Student: How can a nanobody grip a site that mixes greasy side chains, acidic residues and exposed strand backbone? The target is an archaeal zinc ribbon domain-containing protein.

Target sequence: MAKANKKIKYEVLNIMAAIELKQEMDLKHISEVIKGAEYKPESFEGLIYRPPWSYAVVVLRKDGKAICTNVKSMEEVEKVFGGFIEELKRAGVLKERKTCPSCGAILEEEDLVCLECGYVFPPPK

Starting nanobody: QVQLQESGGGLVQPGGSLRLSCTASESIFSLNAMGWYRQISGKERELVARIEIRSGSTDYSDSVKGRFTITRDNTKNTVYLQMNSLKRGDTAVYYCNAERLIFGFRAHIWGQGTQVTVSS

Here is the predicted structure of the unmutated complex.
Amino acid sequence: MAKANKKIKYEVLNIMAAIELKQEMDLKHISEVIKGAEYKPESFEGLIYRPPWSYAVVVLRKDGKAICTNVKSMEEVEKVFGGFIEELKRAGVLKERKTCPSCGAILEEEDLVCLECGYVFPPPK
Amino acid sequence: QVQLQESGGGLVQPGGSLRLSCTASESIFSLNAMGWYRQISGKERELVARIEIRSGSTDYSDSVKGRFTITRDNTKNTVYLQMNSLKRGDTAVYYCNAERLIFGFRAHIWGQGTQVTVSS
Repeated sequence: MAKANKKIKYEVLNIMAAIELKQEMDLKHISEVIKGAEYKPESFEGLIYRPPWSYAVVVLRKDGKAICTNVKSMEEVEKVFGGFIEELKRAGVLKERKTCPSCGAILEEEDLVCLECGYVFPPPK
Repeated sequence: QVQLQESGGGLVQPGGSLRLSCTASESIFSLNAMGWYRQISGKERELVARIEIRSGSTDYSDSVKGRFTITRDNTKNTVYLQMNSLKRGDTAVYYCNAERLIFGFRAHIWGQGTQVTVSS
């Protein structure tokens, strides 16, 4: 007779993370061109993306804000969002923008001051 | 395993004080900012207090200015929220938040939340 006194497992906390892409997103088009992306607005207002290598769930909104859940670490958050951004770039749905030379933040071409770190671009000549 | 660990929540009477703490499991020098947001039942999550890691600059919502103070201990990878003169309207789940850049985009990472209840 086997006694299965199941040992209490270490709890893994679900991390919720968000990212701001700072552009409008065509969710229907994205769902047509990115594998693992689903958009059914009658049922849910966001695009759902499931990376094939993780249990993470990414929800993308039209305004370019996205969240992810079912991640276990900040490292996994970075890999999930980084991978999603790479898919969006490969599909041609992220607009090109400049980066801050001080902190690497994505900025609009007309920005004169970095919104993340305060770096001031030299005026155009 | 916890990426952001909050503590210090609980039940307190109006006019009382609480101190929340949030410890990051990684060095906070890899982060742009840390802070606290709260979710009052039936409302959207809102900023309470934020501190930029590099500069030490702080930002507070108007509803808590003068009553709440955010500080940090870089050697412990911890931020604190000192909450004084608490009101019933401060009752909420308080979430620790960390900010970093991912491929140049601002990302937010959230703790699990700690309940603060202000009631007599």

Tutor: The starting CDR3 loop makes backbone hydrogen bonds with target M16, A18, E20 and I106, and lays side chains against a helix. Numbering is sequential along each chain, and we call the best design so far the template. Every structure and effect here is a computed prediction, not a measurement.

Student: Does G104→F in the binder's CDR3 weaken or strengthen binding?

Tutor: It weakens predicted binding greatly. The glycine hydrogen-bonds to the backbone of target I106, whereas the variant has no reliable placement. There may be too little room for a ring, or the loop may need glycine's flexibility.

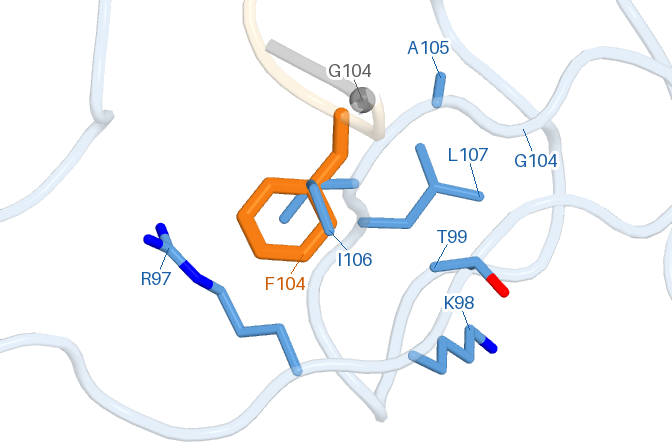
G104→F overlaid on the template's pose near target R97, K98 and I106, with the old side chain gray, the new one orange and target residues blue. The close-ups each come from a single predicted structure, whose polar contacts are dashed; a bond that most other predictions lack is treated as absent in the text.

Student: Does F29→L in CDR1 reduce affinity?

Tutor: No, predicted affinity increases, and this becomes the template. Neither residue steadily touches the target. Elsewhere, binder Q3 gains a hydrogen bond to target S73 and binder I109 meets target V77, while binder L101 loses some packing. The contacts leave the cause unclear.

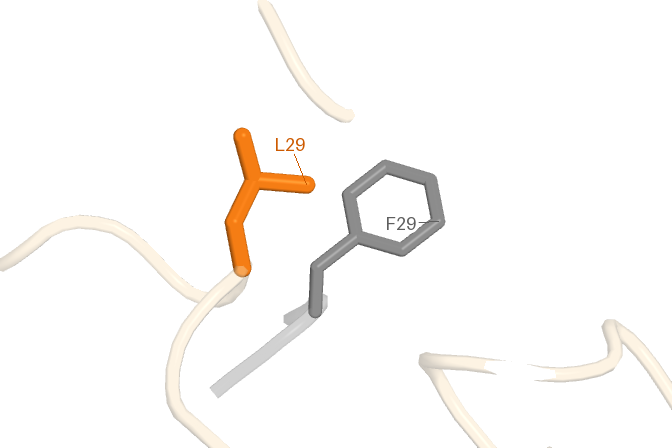
F29→L, with no target residue near enough to draw.

Student: How does F103→R + R106→K in CDR3 look for binding?

Tutor: Promising: modelled binding improves, and both changes are kept. R103 still lies against target G82 and I85, and turns a packing contact with target E86 into a salt bridge. K106 preserves the bridge to target E116 and recovers the starting backbone bond to E20. Pairing with the helix's acid plausibly helps, though neither change is tested alone.

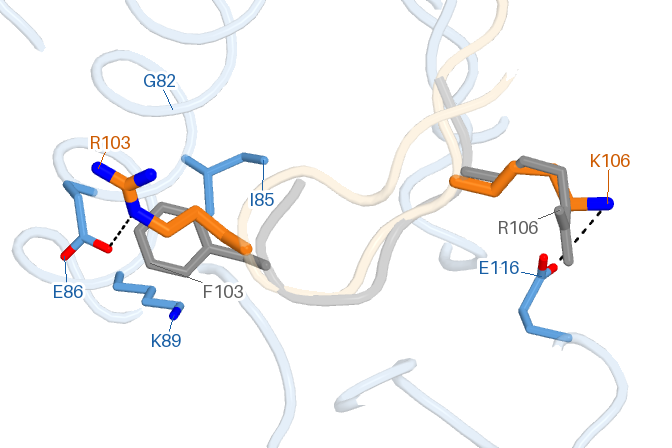
F103→R + R106→K beside target G82, I85, E86 and E116.

Student: Does R50→L + R103→F + I109→Y weaken or strengthen binding?

Tutor: It weakens it sharply in the prediction, leaving no dependable pose. In the template, CDR2's R50 grazes target E116, R103 pairs with target E86, and I109 rests on target M74. Removing positive charges near acids could hurt, as could the bulkier tyrosine.

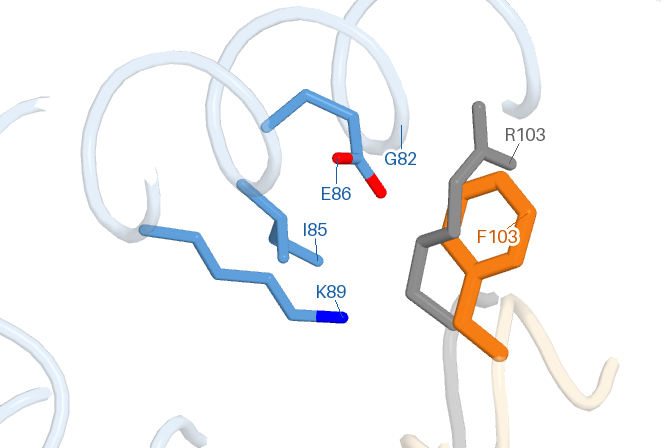
R103→F overlaid on the template's pose near target G82, I85 and E86.

Student: Does K106→F reduce affinity?

Tutor: Yes, computed affinity falls steeply. The lysine bonds to the backbone of target E20 and bridges to E116; with phenylalanine, the binder's position is uncertain. A ring cannot replace that charge pair, which suggests a positive side chain matters here.

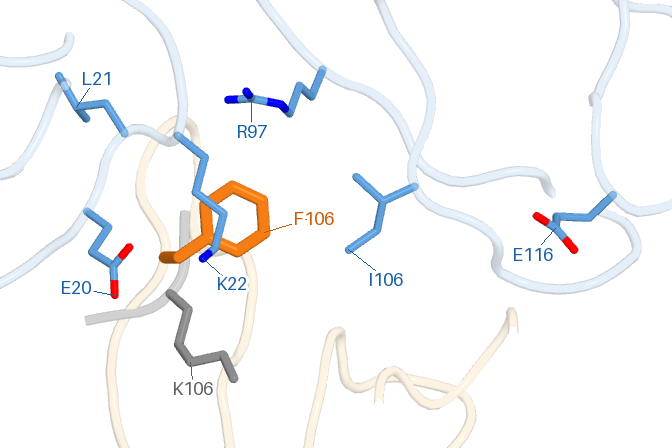
K106→F among target E20, K22, I106 and E116.

Student: How does E26→I + R100→F + I102→V look?

Tutor: Poor; predicted binding deteriorates and the pose shifts. In CDR1, I26 still touches target M74 but lacks glutamate's hydrogen bonds to the M74 and E75 backbone. In CDR3, F100 trades a salt bridge with target E78 for wider helix packing, and the shorter V102 loses target V77. Any of these losses could contribute.

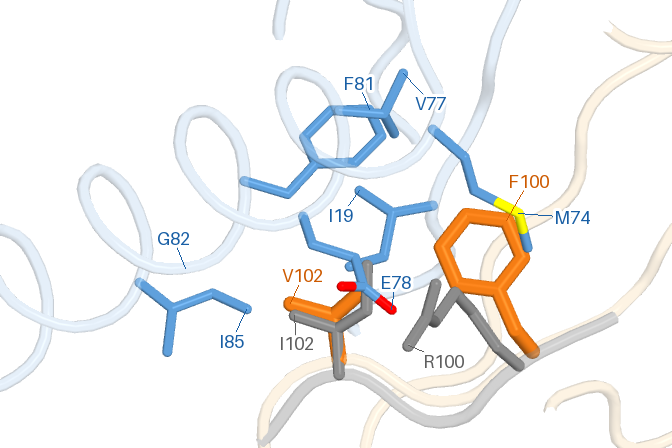
R100→F + I102→V against target M74, V77, E78 and F81.

Student: Does E99→Y + K106→M + H108→G in CDR3 weaken or strengthen binding?

Tutor: It weakens modelled binding greatly, and no trustworthy pose emerges. Replacing E99 removes a like charge near target E116, but methionine also forfeits the salt bridge there. Glycine may loosen the stretch where H108 pairs with the backbone of target A18.

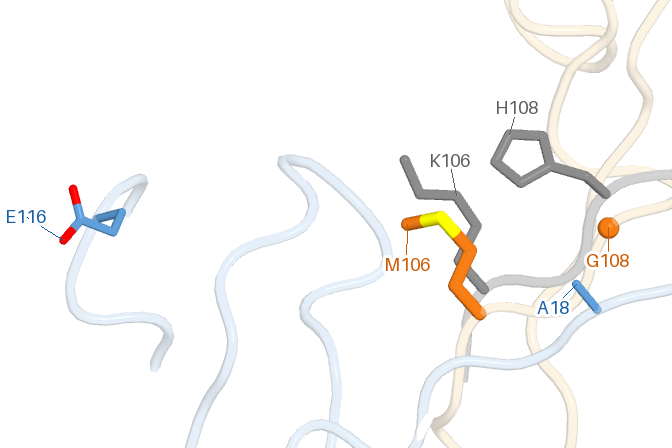
K106→M + H108→G with target A18 and E116.

Student: Does E26→Y + I102→D + F105→L reduce affinity?

Tutor: Yes, expected affinity drops a long way, with no clear docking. Aspartate brings a negative charge to where I102 meets target V77, E78 and F81. Leucine may underfill F105's hydrophobic patch around target I19, L21 and I85, and tyrosine replaces a hydrogen-bonding glutamate. Their effects cannot be separated.

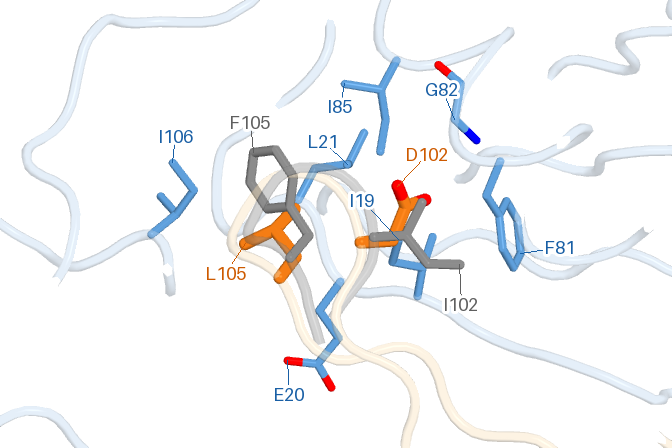
I102→D + F105→L overlaid on the template's pose near target I19, L21, F81 and I85.

Student: How does F105→N + A107→D + I109→E look?

Tutor: Very poor; predicted binding deteriorates badly and the placement becomes unreliable. Binder F105 and A107 both cover target I19, while binder I109 covers target M74. Burying polar or charged groups against such greasy residues probably costs too much lost hydration.

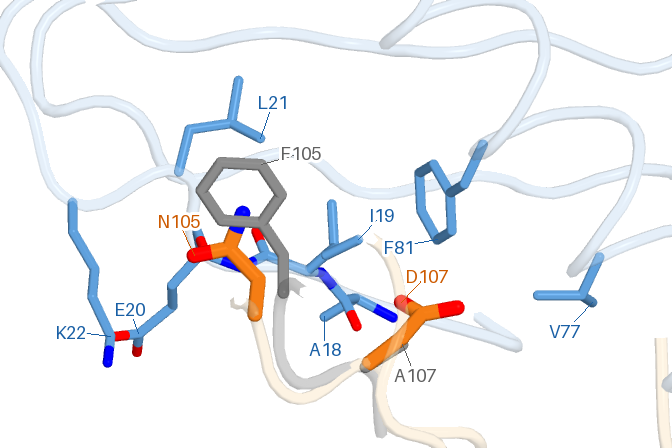
F105→N + A107→D overlaid on the template's pose near target I19, E20, L21 and F81.

Student: Does S27→D + I102→L weaken or strengthen binding?

Tutor: It weakens computed binding greatly. CDR1's S27 brushes target M74, whereas D27 makes no lasting contact. L102 keeps target E78 and F81 but loses V77, and neighbouring binder L101 loses target C103 and A105. Altered branching may disturb the loop, or the added acid may suit this surface poorly.

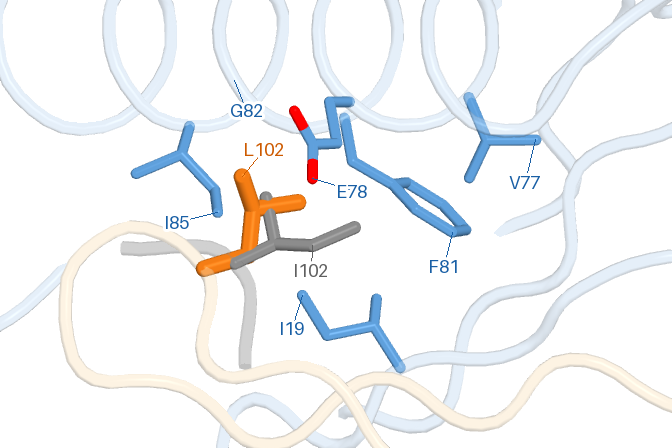
I102→L beside target V77, E78 and F81.

Student: Does E26→N reduce affinity?

Tutor: No, predicted affinity seems steady, and the template stays. Asparagine gives up the packing on target M74 and the hydrogen bonds to the M74 and E75 backbone, but also removes a like charge near E75. These effects may cancel, or simply be small.

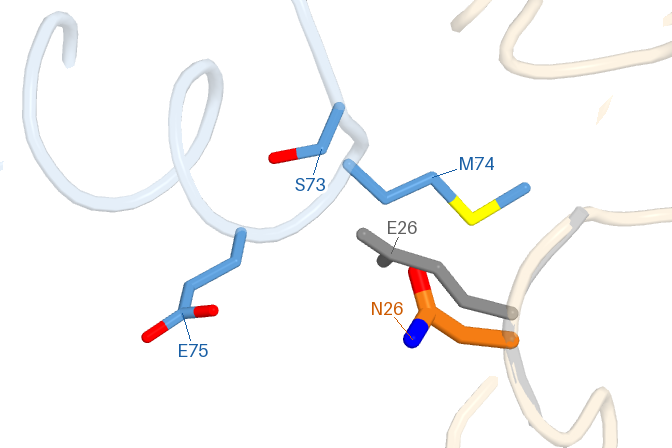
E26→N near target S73, M74 and E75.

Student: How does R103→L + G104→T look?

Tutor: Very poor; modelled binding falls sharply, without a convincing pose. Leucine cannot form the bridge to target E86, and branched threonine may strain the backbone where glycine bonds to target I106.

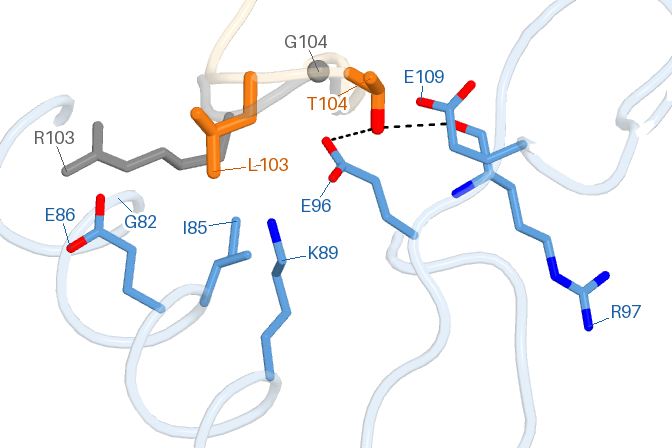
R103→L + G104→T with target I85, E86 and R97.

Student: Does E26→F + R100→K + L101→F weaken or strengthen binding?

Tutor: It strengthens predicted binding, and all three changes enter the template. F26 rests on target M74, lacking glutamate's hydrogen bonds but also its repulsion from target E75. K100 keeps the bridge to target E78 and adds contact with M74. F101 retains target A105 and E116 but loses C103. Better coverage of M74 may help, though no change earns individual credit.

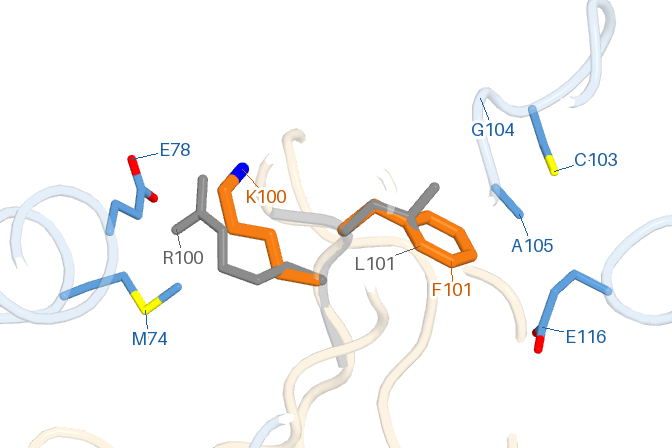
R100→K + L101→F beside target M74, E78, A105 and E116.

Student: Does F26→Y + G104→N + F105→L reduce affinity?

Tutor: Yes, computed affinity decreases. Y26 still meets target M74, but N104 touches target K98 instead of bonding to target I106. L105 keeps target I19, L21 and I85 while losing L94, R97 and I106. The lost contacts point toward the CDR3 changes as likelier causes.

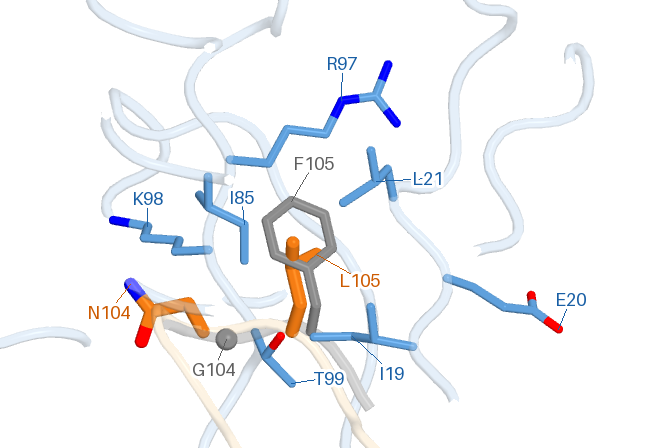
G104→N + F105→L among target I19, L21, I85 and K98.

Student: How does G104→I + F105→D look?

Tutor: Very poor; expected binding deteriorates greatly, with no credible placement. Isoleucine may disrupt glycine's backbone bond to target I106, while aspartate offers a charge to the mostly hydrophobic patch that the ring covers in the template.

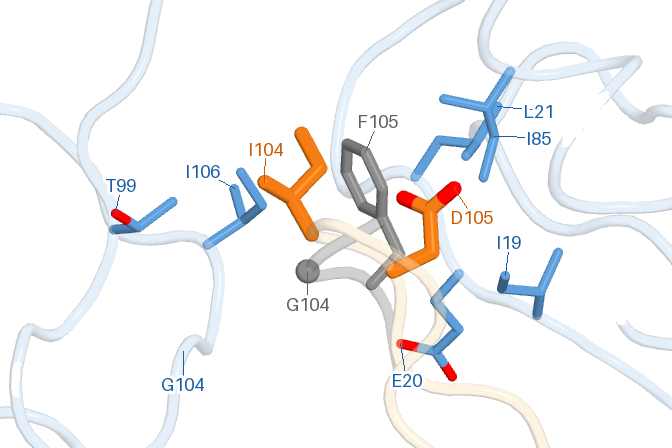
G104→I + F105→D overlaid on the template's pose near target I19, L21, I85 and I106.

Student: Does E52→S in CDR2 weaken or strengthen binding?

Tutor: Neither; it's steady in the prediction, so the template stays. E52 only skims target E116, and serine makes no persistent contact. Binder R50 gains a salt bridge to E116, without evident benefit.

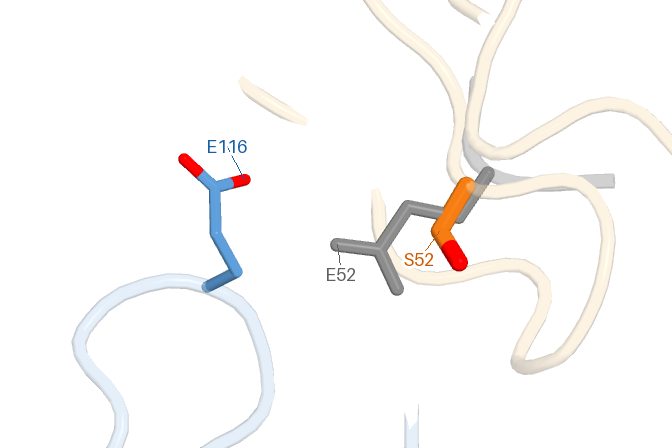
E52→S near target E116.

Student: Which design comes out best overall?

Tutor: The one carrying E26→F + F29→L + R100→K + L101→F + F103→R + R106→K, which is predicted to bind far better than the start.

Its sequence: QVQLQESGGGLVQPGGSLRLSCTASFSILSLNAMGWYRQISGKERELVARIEIRSGSTDYSDSVKGRFTITRDNTKNTVYLQMNSLKRGDTAVYYCNAEKFIRGFKAHIWGQGTQVTVSS

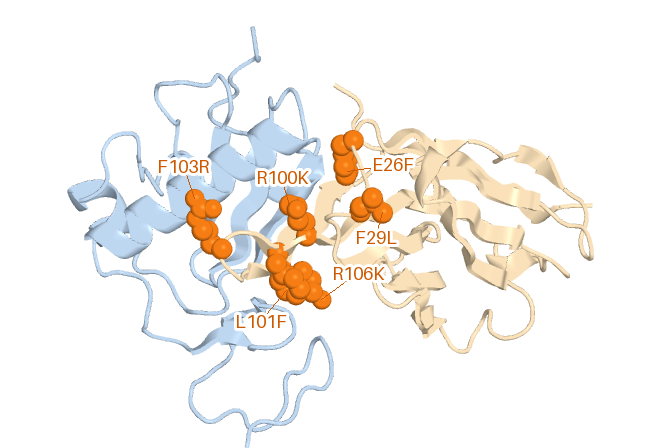
The whole final complex, with the target pale blue, the binder pale orange and side chains that differ from the start as orange spheres.

Student: So what does this target want from a binder?

Tutor: The predictions favor a CDR3 that pairs with the target's strands, through the backbone of binder positions 104, 106 and 108, continued by framework W110. Glycine is preferred at 104, since every variant replacing it fares worse.

They also favor hydrophobic side chains at the centre: binder F105 across target I19, L21 and I85, A107 on target I19, I102 against target F81, and I109 on target M74. Around these, positive binder residues K100, R103 and K106 meet target E78, E86 and E116 respectively. Binder positions 26 and 52 seem more tolerant, and leucine is preferred to phenylalanine at 29 despite making no steady contact.

The predictions argue against bulk at 104, losing the positive charge at 106, and putting polar or acidic groups on the hydrophobic contacts, although that last lesson rests on combined changes.